Q: How can a small helical protein grip a site that mixes exposed hydrophobic side chains with polar and charged ones? The target is the Rho-related GTP-binding protein RhoE, isoform X2, from Obtectomera.

Target sequence: MWSAKKCSDNNASTPSAEEEIKVVLVGDTQCGKTSLVQRFVSDTFIEAYTPTGFEKYGCTCAVADYRVNFSVWDTSGTAAYDTVRPLAYQDARVFMLCFNIAEPETLHNAAAKWYREVRTHGGSAPVLLCGCKADLRHEKETLTMLSKLRTHPVTSEEALSVARQLGAMTYVETSARASTKGVKDAFEVAALAALGKLNKQQMKQQHSKRILK

Starting minibinder: MKFSKKTIKTIIKVLGFKDEKELEKFLDEMAEKLKSSNRSDGIWEFLKALDKLFRAVEKHNHHHHGHDEEEEELEEAFQEFEDLRLEIVREAQ

Predicted starting complex, target first:
């Protein structure tokens, strides 16, 4: 119990190869990436109302045959940090490009700003496109607000299309509010991407939820 | 609250650089020195010192209540950054 307390169940009876994986999250301010990290690390849902500068978290999880020691870096999305943010990208094994499903402009920014910055400064590390706040996609208030703006929540098909256009490894959806398992699955996909263990079908799946089983 | 463009300009001036391009060169040089140093987690330490400096400048630029506390925080953040910078430079020699 104590040994399995962090972000996932450890398989204490099965030997595992040990891996160190730095995951860097990038995306617009308040797109949901800080809440995503908090759910993963602490199994708590916290809405951040203060802009995140830089934070680093550790978490150990069983992923397939590996015991993965994650180093999870949450980065500031503000333009003032554009010059310094790339320091966080050094030795990243995988990037999670985060956007808010309830805010289509954040998907645009993921493609136009965040992907470009990661490729300019982050080398060839794999990139996952990550939709945050998936629980809002069908929420009445969200649909009403976006309809007034003549738009809609980001669909899985739209996000997958953007991921393919960018050359991201795959697209994953999360709801830090609604699903601990969905968040764990997303980081397990990130770990497998970093390890070069995603197969061709897993890279094409719309949600990639089943990849880790 | 978002950090303003004034904040990055103040940082450039406080650190003694001409423009953002010089800041980039400095950051690249420091990253290289940190790779060759014996410091565990040196990039993280350096980035956190920069983050603290950014936050102190942002508070100072917004003219919040308690001016003396904000100026002291800025001086502390700057001094911590300079101390770390000099340690890194010395260790890389």
């Amino acid at each position: 119990m104590w040994s399995a307390k962090k972000c996932s169940d450890n398989n204490a009876s099965t030997p595992s190869a040990e891996e160190e994986i730095k995951v860097v999250l990038v995306g617009d301010t308040q797109c949901g990436k800080t809440s995503l990290v908090q759910r993963f690390v602490s199994d708590t849902f916290i809405e951040a109302y203060t802009p995140t500068g830089f934070e680093k978290y550790g978490c150990t999880c069983a992923v397939a045959d590996y015991r993965v020691n994650f180093s999870v870096w949450d980065t500031s999305g503000t333009a003032a940090y554009d010059t310094v943010r790339p320091l966080a990208y050094q030795d990243a094994r995988v990037f999670m490009l985060c956007f808010n499903i309830a805010e289509p402009e954040t998907l645009h920014n993921a493609a136009a700003k965040w992907y470009r910055e990661v490729r300019t400064h982050g080398g060839s590390a794999p990139v996952l496109l990550c939709g945050c706040k998936a629980d809002l996609r069908h929420e009445k208030e969200t649909l009403t607000m976006l309809s007034k703006l003549r738009t809609h929540p980001v669909t899985s098909e739209e996000a997958l299309s953007v991921a393919r256009q960018l050359g991201a490894m795959t697209y994953v959806e999360t709801s830090a509010r609604a699903s601990t398992k969905g968040v764990k699955d997303a980081f397990e996909v990130a770990a497998l991407a970093a390890l070069g263990k995603l197969n061709k079908q897993q890279m094409k799946q719309q949600h990639s939820k089943r990849i880790l089983k | 609250m978002k950090f303003s463009k004034k904040t990055i300009k103040t940082i450039i001036k406080v650190l003694g650089f001409k423009d953002e391009k010089e800041l980039e060169k400095f950051l690249d040089e420091m990253a290289e020195k940190l790779k060759s140093s014996n410091r565990s987690d040196g990039i993280w330490e350096f980035l956190k010192a920069l983050d603290k400096l950014f936050r102190a400048v942002e508070k100072h630029n917004h003219h919040h209540h308690g001016h003396d506390e904000e100026e002291e925080e800025l001086e502390e953040a700057f001094q911590e950054f300079e101390d770390l910078r000099l340690e890194i430079v010395r260790e890389a020699q």

A: It has to cover the greasy surface without burying polar groups unpartnered. All structures and outcomes here are computed, and none is measured. Mutations are in the binder, and the residues they touch are the target's. Each mutant is compared with its parent, the best design so far.

Q: In the starting design, L23 touches T83, W44 lies against F54, E55, K56 and W73, and L47 meets F54, L87 and A88. What does L23K+W44T+L47R do?

A: Computed binding falls sharply, and no reliable pose emerges. Shrinking an aromatic residue and putting charges into hydrophobic contacts could each contribute.

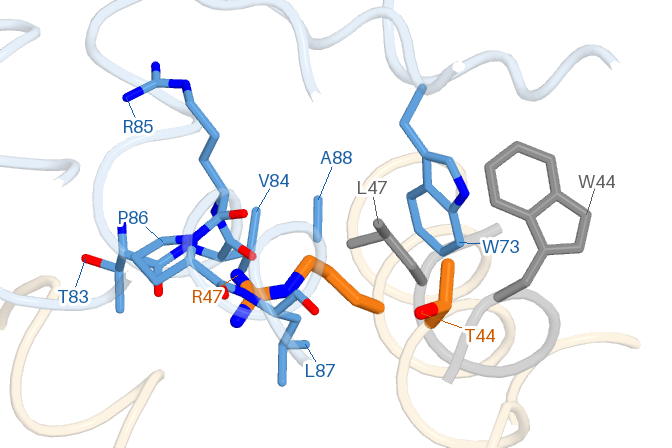
L47R and W44T near target W73, V84 and L87, with the mutant laid onto the parent's pose (old side chains gray, new orange, target blue). Throughout, dashed lines are the polar contacts of just the one model drawn; some don't hold up in repeat predictions, and the text doesn't count them.

Q: K2, in the opening loop, has no steady partner. What about K2E?

A: It is expected to hurt. E2 hydrogen bonds to T78 and the A79 backbone, but binder E20 leaves T83 and binder F54 leaves V84, perhaps outweighing that gain.

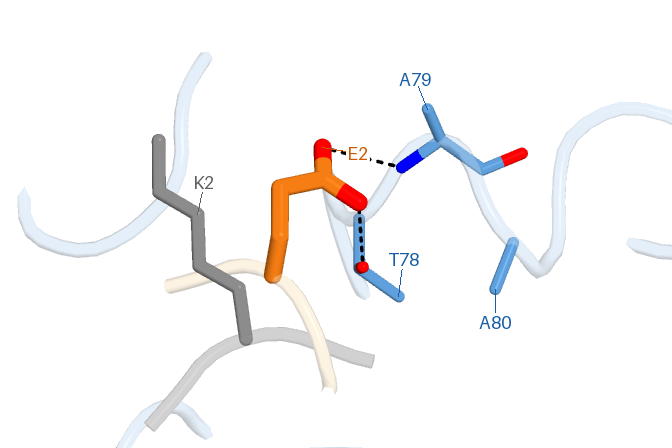
K2E beside target T78, A79 and A80.

Q: E24 touches T83, L47 sits among F54, L87 and A88, and R55 hydrogen bonds to the P51 backbone. And E24M+L47H+R55K?

A: Computed binding drops steeply, leaving the pose uncertain. Polar histidine may suit the leucine's hydrophobic surroundings poorly, though it is not tested alone.

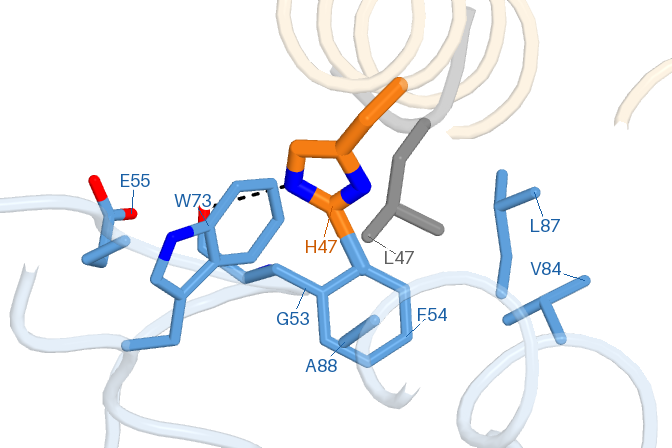
L47H among target F54, V84, L87 and A88.

Q: K35 grazes Q90, while K2 and F78 have no steady partners. How does K2E+K35L+F78Y fare?

A: Computed binding goes up, making this the parent. E2 contacts T78 and A79, and Y78 stays off the target. L35 rests on L87 and Q90, and binder A31 and L34 join it on L87. Since K2E alone is expected to hurt, fuller coverage of L87 is a plausible explanation.

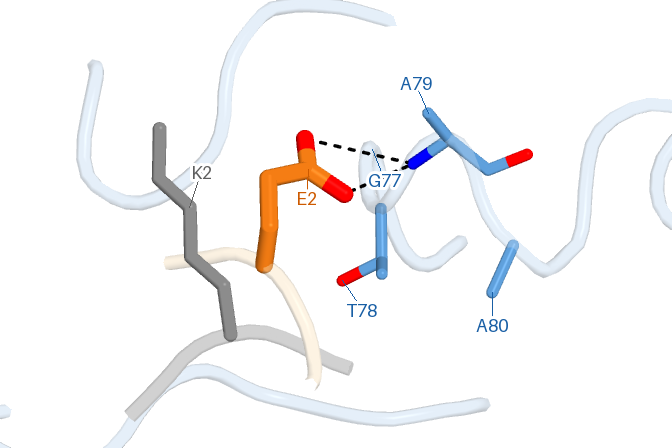
K2E next to target G77, T78, A79 and A80.

Q: L35 now covers L87 and Q90, K48 binds F54 and pairs with E55, and R55 bonds to the P51 backbone. What of L35N+K48E+R55H?

A: This is expected to hurt. N35 and H55 only brush the target, and E48 loses steady contact, possibly repelled by E55.

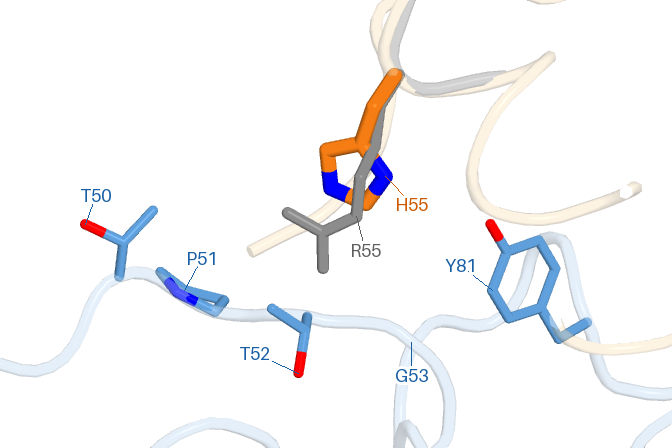
R55H near target P51, G53 and Y81.

Q: E2 holds T78 and A79, D41 grazes K56, and binder F54 meets A80 and Y81. What follows from E2Y+D41T+F54L?

A: Computed binding goes down a long way. Y2 lies on P51 and T78 without the A79 bond, T41 has no partner, and L54 keeps only Y81. Binder L34 and F46 lose contacts too, suggesting a looser fit overall.

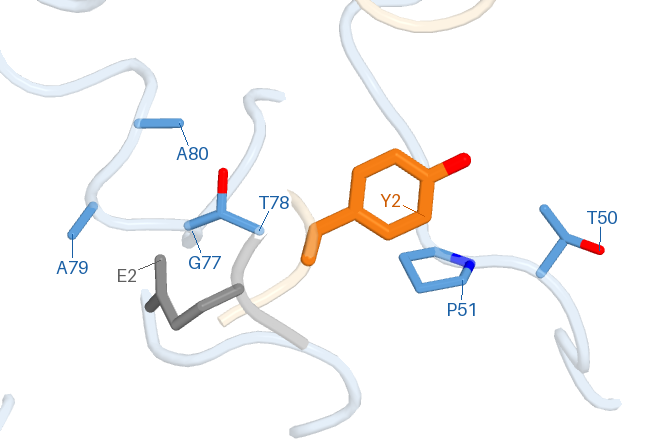
E2Y near target P51, T78 and A79.

Q: E2 contacts T78 and A79, L34 touches L87, and L47 meets F54, V84, L87 and A88. And E2L+L34M+L47G?

A: The set is expected to hurt badly, and no dependable pose is found. Glycine probably leaves a cavity and weakens the helix, though the other mutations may share the blame.

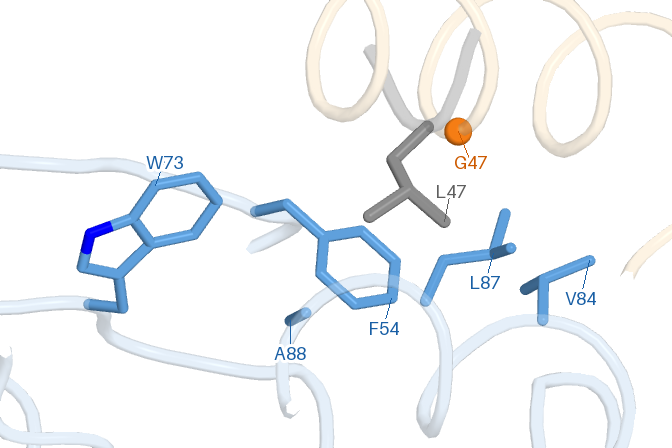
L47G facing target F54, V84, L87 and A88.

Q: L27, in the second helix, rests on V84. What does L27F do?

A: Computed binding is essentially unchanged, so the parent stays. F27 also rests on V84, suggesting room for a larger hydrophobic group.

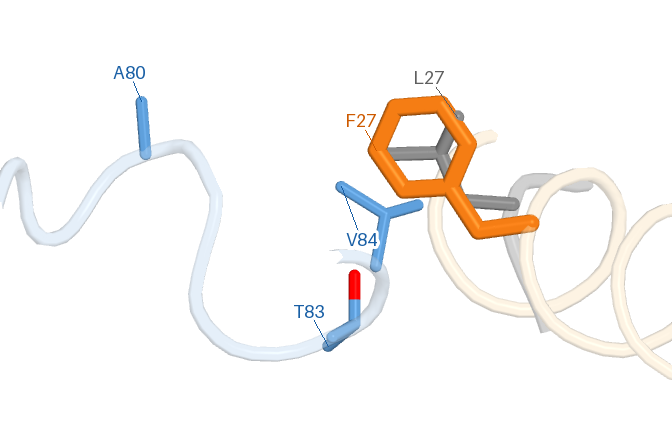
L27F beside target T83 and V84.

Q: In the third helix, S40 has no steady partner, W44 spans F54, E55, K56 and W73, and D51 hydrogen bonds to Y81. What about S40E+W44F+D51N?

A: Together they are expected to help, and all are carried forward. E40 hydrogen bonds to W73, F44 keeps its predecessor's partners except F54, and N51 retains the Y81 bond while adding G53. Binder I43 also reaches W73, so a better fit around that ring may be responsible.

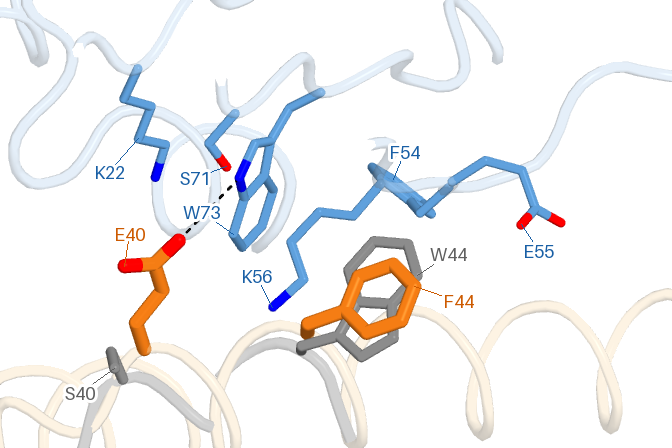
W44F and S40E near target E55, K56 and W73.

Q: R85, in the fourth helix, makes no steady target contact. And R85V?

A: Computed binding holds level, and the mutation is not kept. Valine is likewise away from the interface.

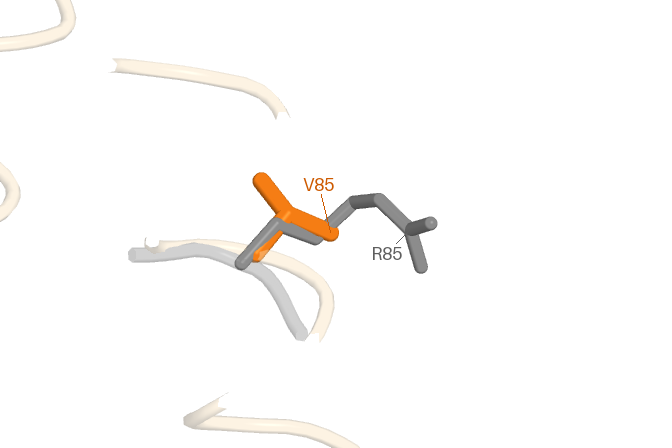
R85V, with no target residue close enough to draw.

Q: E2 contacts T78 and A79, E40 bonds to W73, and G66 has no partner. How does E2G+E40S+G66S fare?

A: Computed binding goes down heavily. G2 scarcely reaches T78, S40 scarcely reaches W73, and S66 stays clear. Loosening separate parts of the interface at once is the likely cost.

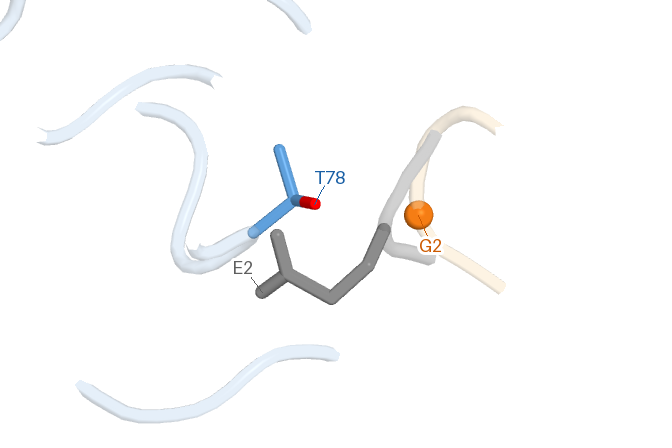
E2G near target T78, with the parent laid onto the new pose.

Q: L27 touches V84, L35 covers L87 and Q90, and binder F54 meets Y81. What of L27Q+L35N+F54L?

A: It is expected to hurt greatly. Q27 touches V84 and L87 and bonds to the T83 backbone, and L54 stays on Y81, but N35 only skims D91. The new bond apparently cannot replace the lost hydrophobic cover.

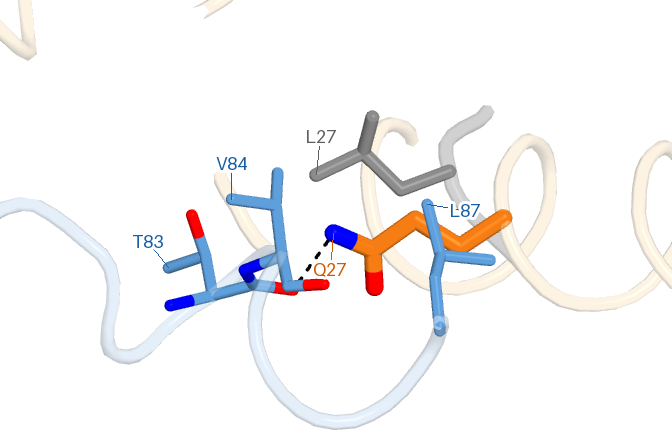
L27Q near target T83, V84 and L87, with the parent laid onto the new pose.

Q: E2 holds T78 and A79, D28 grazes T83, and N51 touches G53 and bonds to Y81. And E2K+D28S+N51D?

A: Computed binding hardly moves, and the parent stands. K2 and S28 make only glancing contact, while D51 keeps the Y81 bond. Neither E2 nor N51 seems essential, though gains elsewhere, including binder E24 bonding to T83, may compensate.

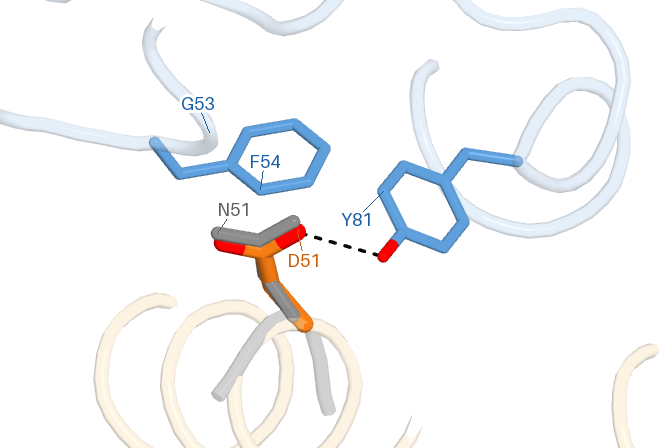
N51D beside target G53, F54 and Y81.

Q: G42, in the third helix, has no steady partner. What does G42L do?

A: Computed binding rises, and this becomes the parent. L42 stays off the target, but binder L27 gains T83, and binder E40 forms a salt bridge with K22 as binder D41 loses its own with K56. Leucine favors a helix more than glycine does, so it may steady this segment.

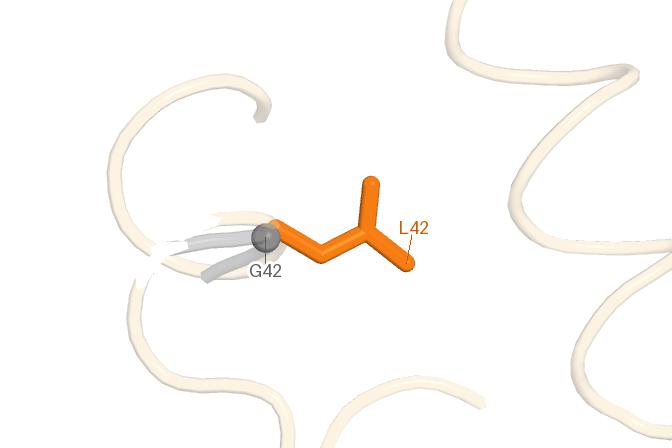
G42L, with no target residue within drawing range.

Q: L27 rests on T83 and V84, L35 on L87 and Q90, and N51 touches G53 and bonds to Y81. What about L27A+L35D+N51Y?

A: A large fall in computed binding follows. A27 loses V84, D35 hydrogen bonds to Q90 but leaves L87, and Y51 spreads over T52, G53, S76 and Y81. Uncovering the hydrophobic patch may outweigh these additions.

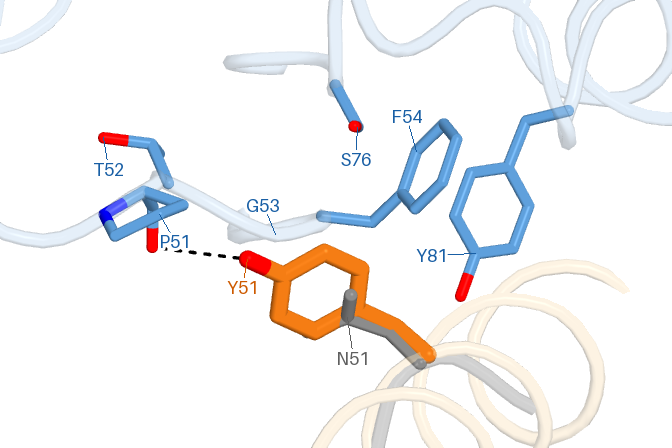
N51Y among target T52, G53, S76 and Y81.

Q: L27 meets T83 and V84, E40 pairs with K22 and touches W73, and F44 lies on E55, K56 and W73. And L27H+E40M+F44I?

A: These are expected to hurt severely. H27 keeps only V84, M40 touches W73, Q90 and D91 without the salt bridge, and I44 loses E55. Losing both a charge pair and a flat ring probably matters, and the binder's opening loop shifts too.

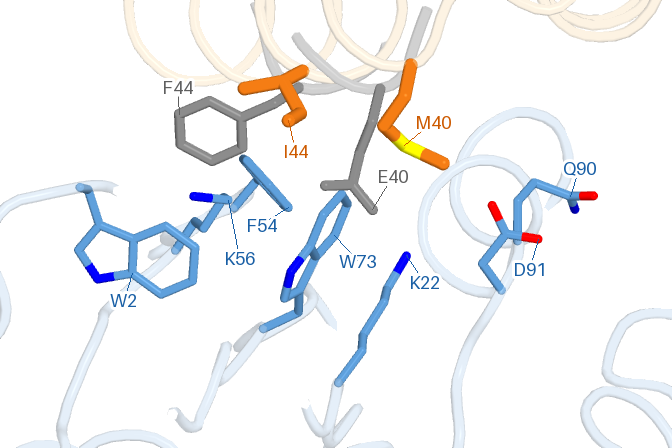
F44I and E40M near target K22, K56, W73 and Q90.

Q: L34 sits against L87. What does L34F do?

A: Computed binding goes down sharply. F34 still touches L87, but binder L27 leaves T83 and binder R55 loses a hydrogen bond to T78. The ring may be too bulky, nudging the binder out of place.

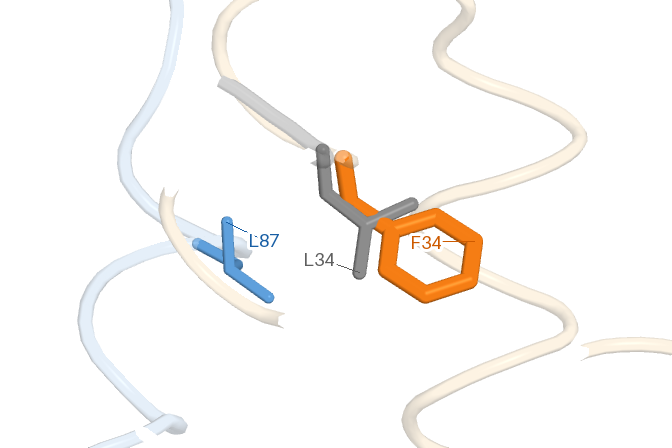
L34F against target L87.

Q: D28 only brushes T83. And D28A?

A: No real change in computed binding results, so it is not kept. A28 brushes T83 too, suggesting that the charge contributes little.

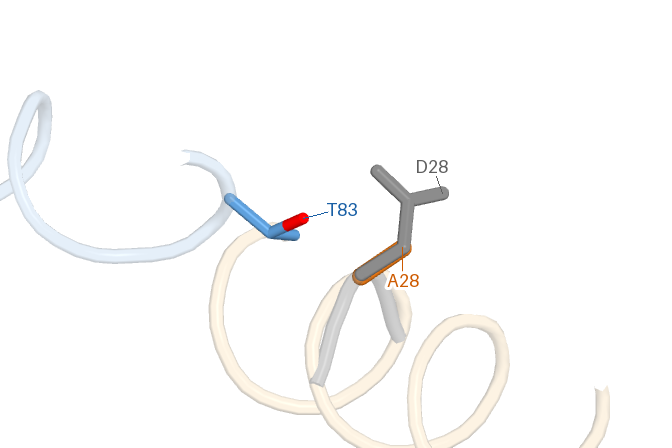
D28A beside target T83.

Q: Which design comes out best?

A: The one carrying K2E+K35L+S40E+G42L+W44F+D51N+F78Y. Its computed binding is far above the start's, and its interface is predicted with confidence.

Final sequence: MEFSKKTIKTIIKVLGFKDEKELEKFLDEMAEKLLSSNREDLIFEFLKALNKLFRAVEKHNHHHHGHDEEEEELEEAYQEFEDLRLEIVREAQ

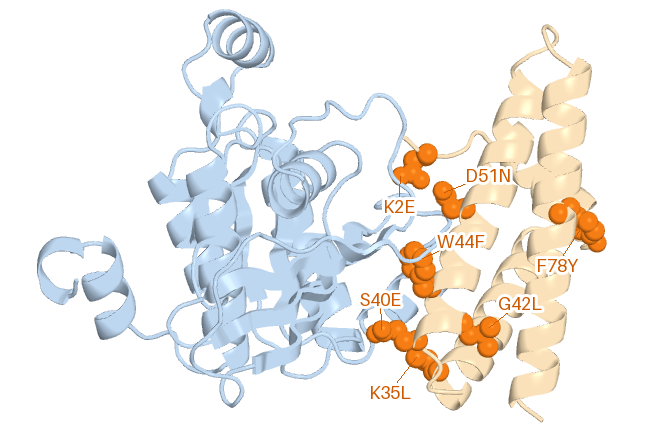
The final complex, with the target pale blue, the binder pale orange and side chains that differ from the start as orange spheres.

Q: What does this target want from a binder?

A: The predictions favor hydrophobic cover for target V84, L87 and A88, supplied by binder L27, L34, L35, I43, F46 and L47. They also favor aromatic residues at binder 44, against target K56 and W73, and at binder 54, against target Y81, which binder F3 and L50 touch as well.

Around that core, the favored design has a glutamate at 40 for target K22, a lysine at 48 for target E55, and asparagine at 51 bonding to target Y81, where aspartate also serves. Leucine is preferred to glycine at 42, although it does not touch the target.

The predictions argue against phenylalanine at 34, though it is tolerated at 27. They also disfavor polar or very small residues at 27, 35 and 47, and non-aromatic ones at 44 and 54, but that evidence comes from combined mutations. Extra contacts alone do not ensure that computed binding goes up.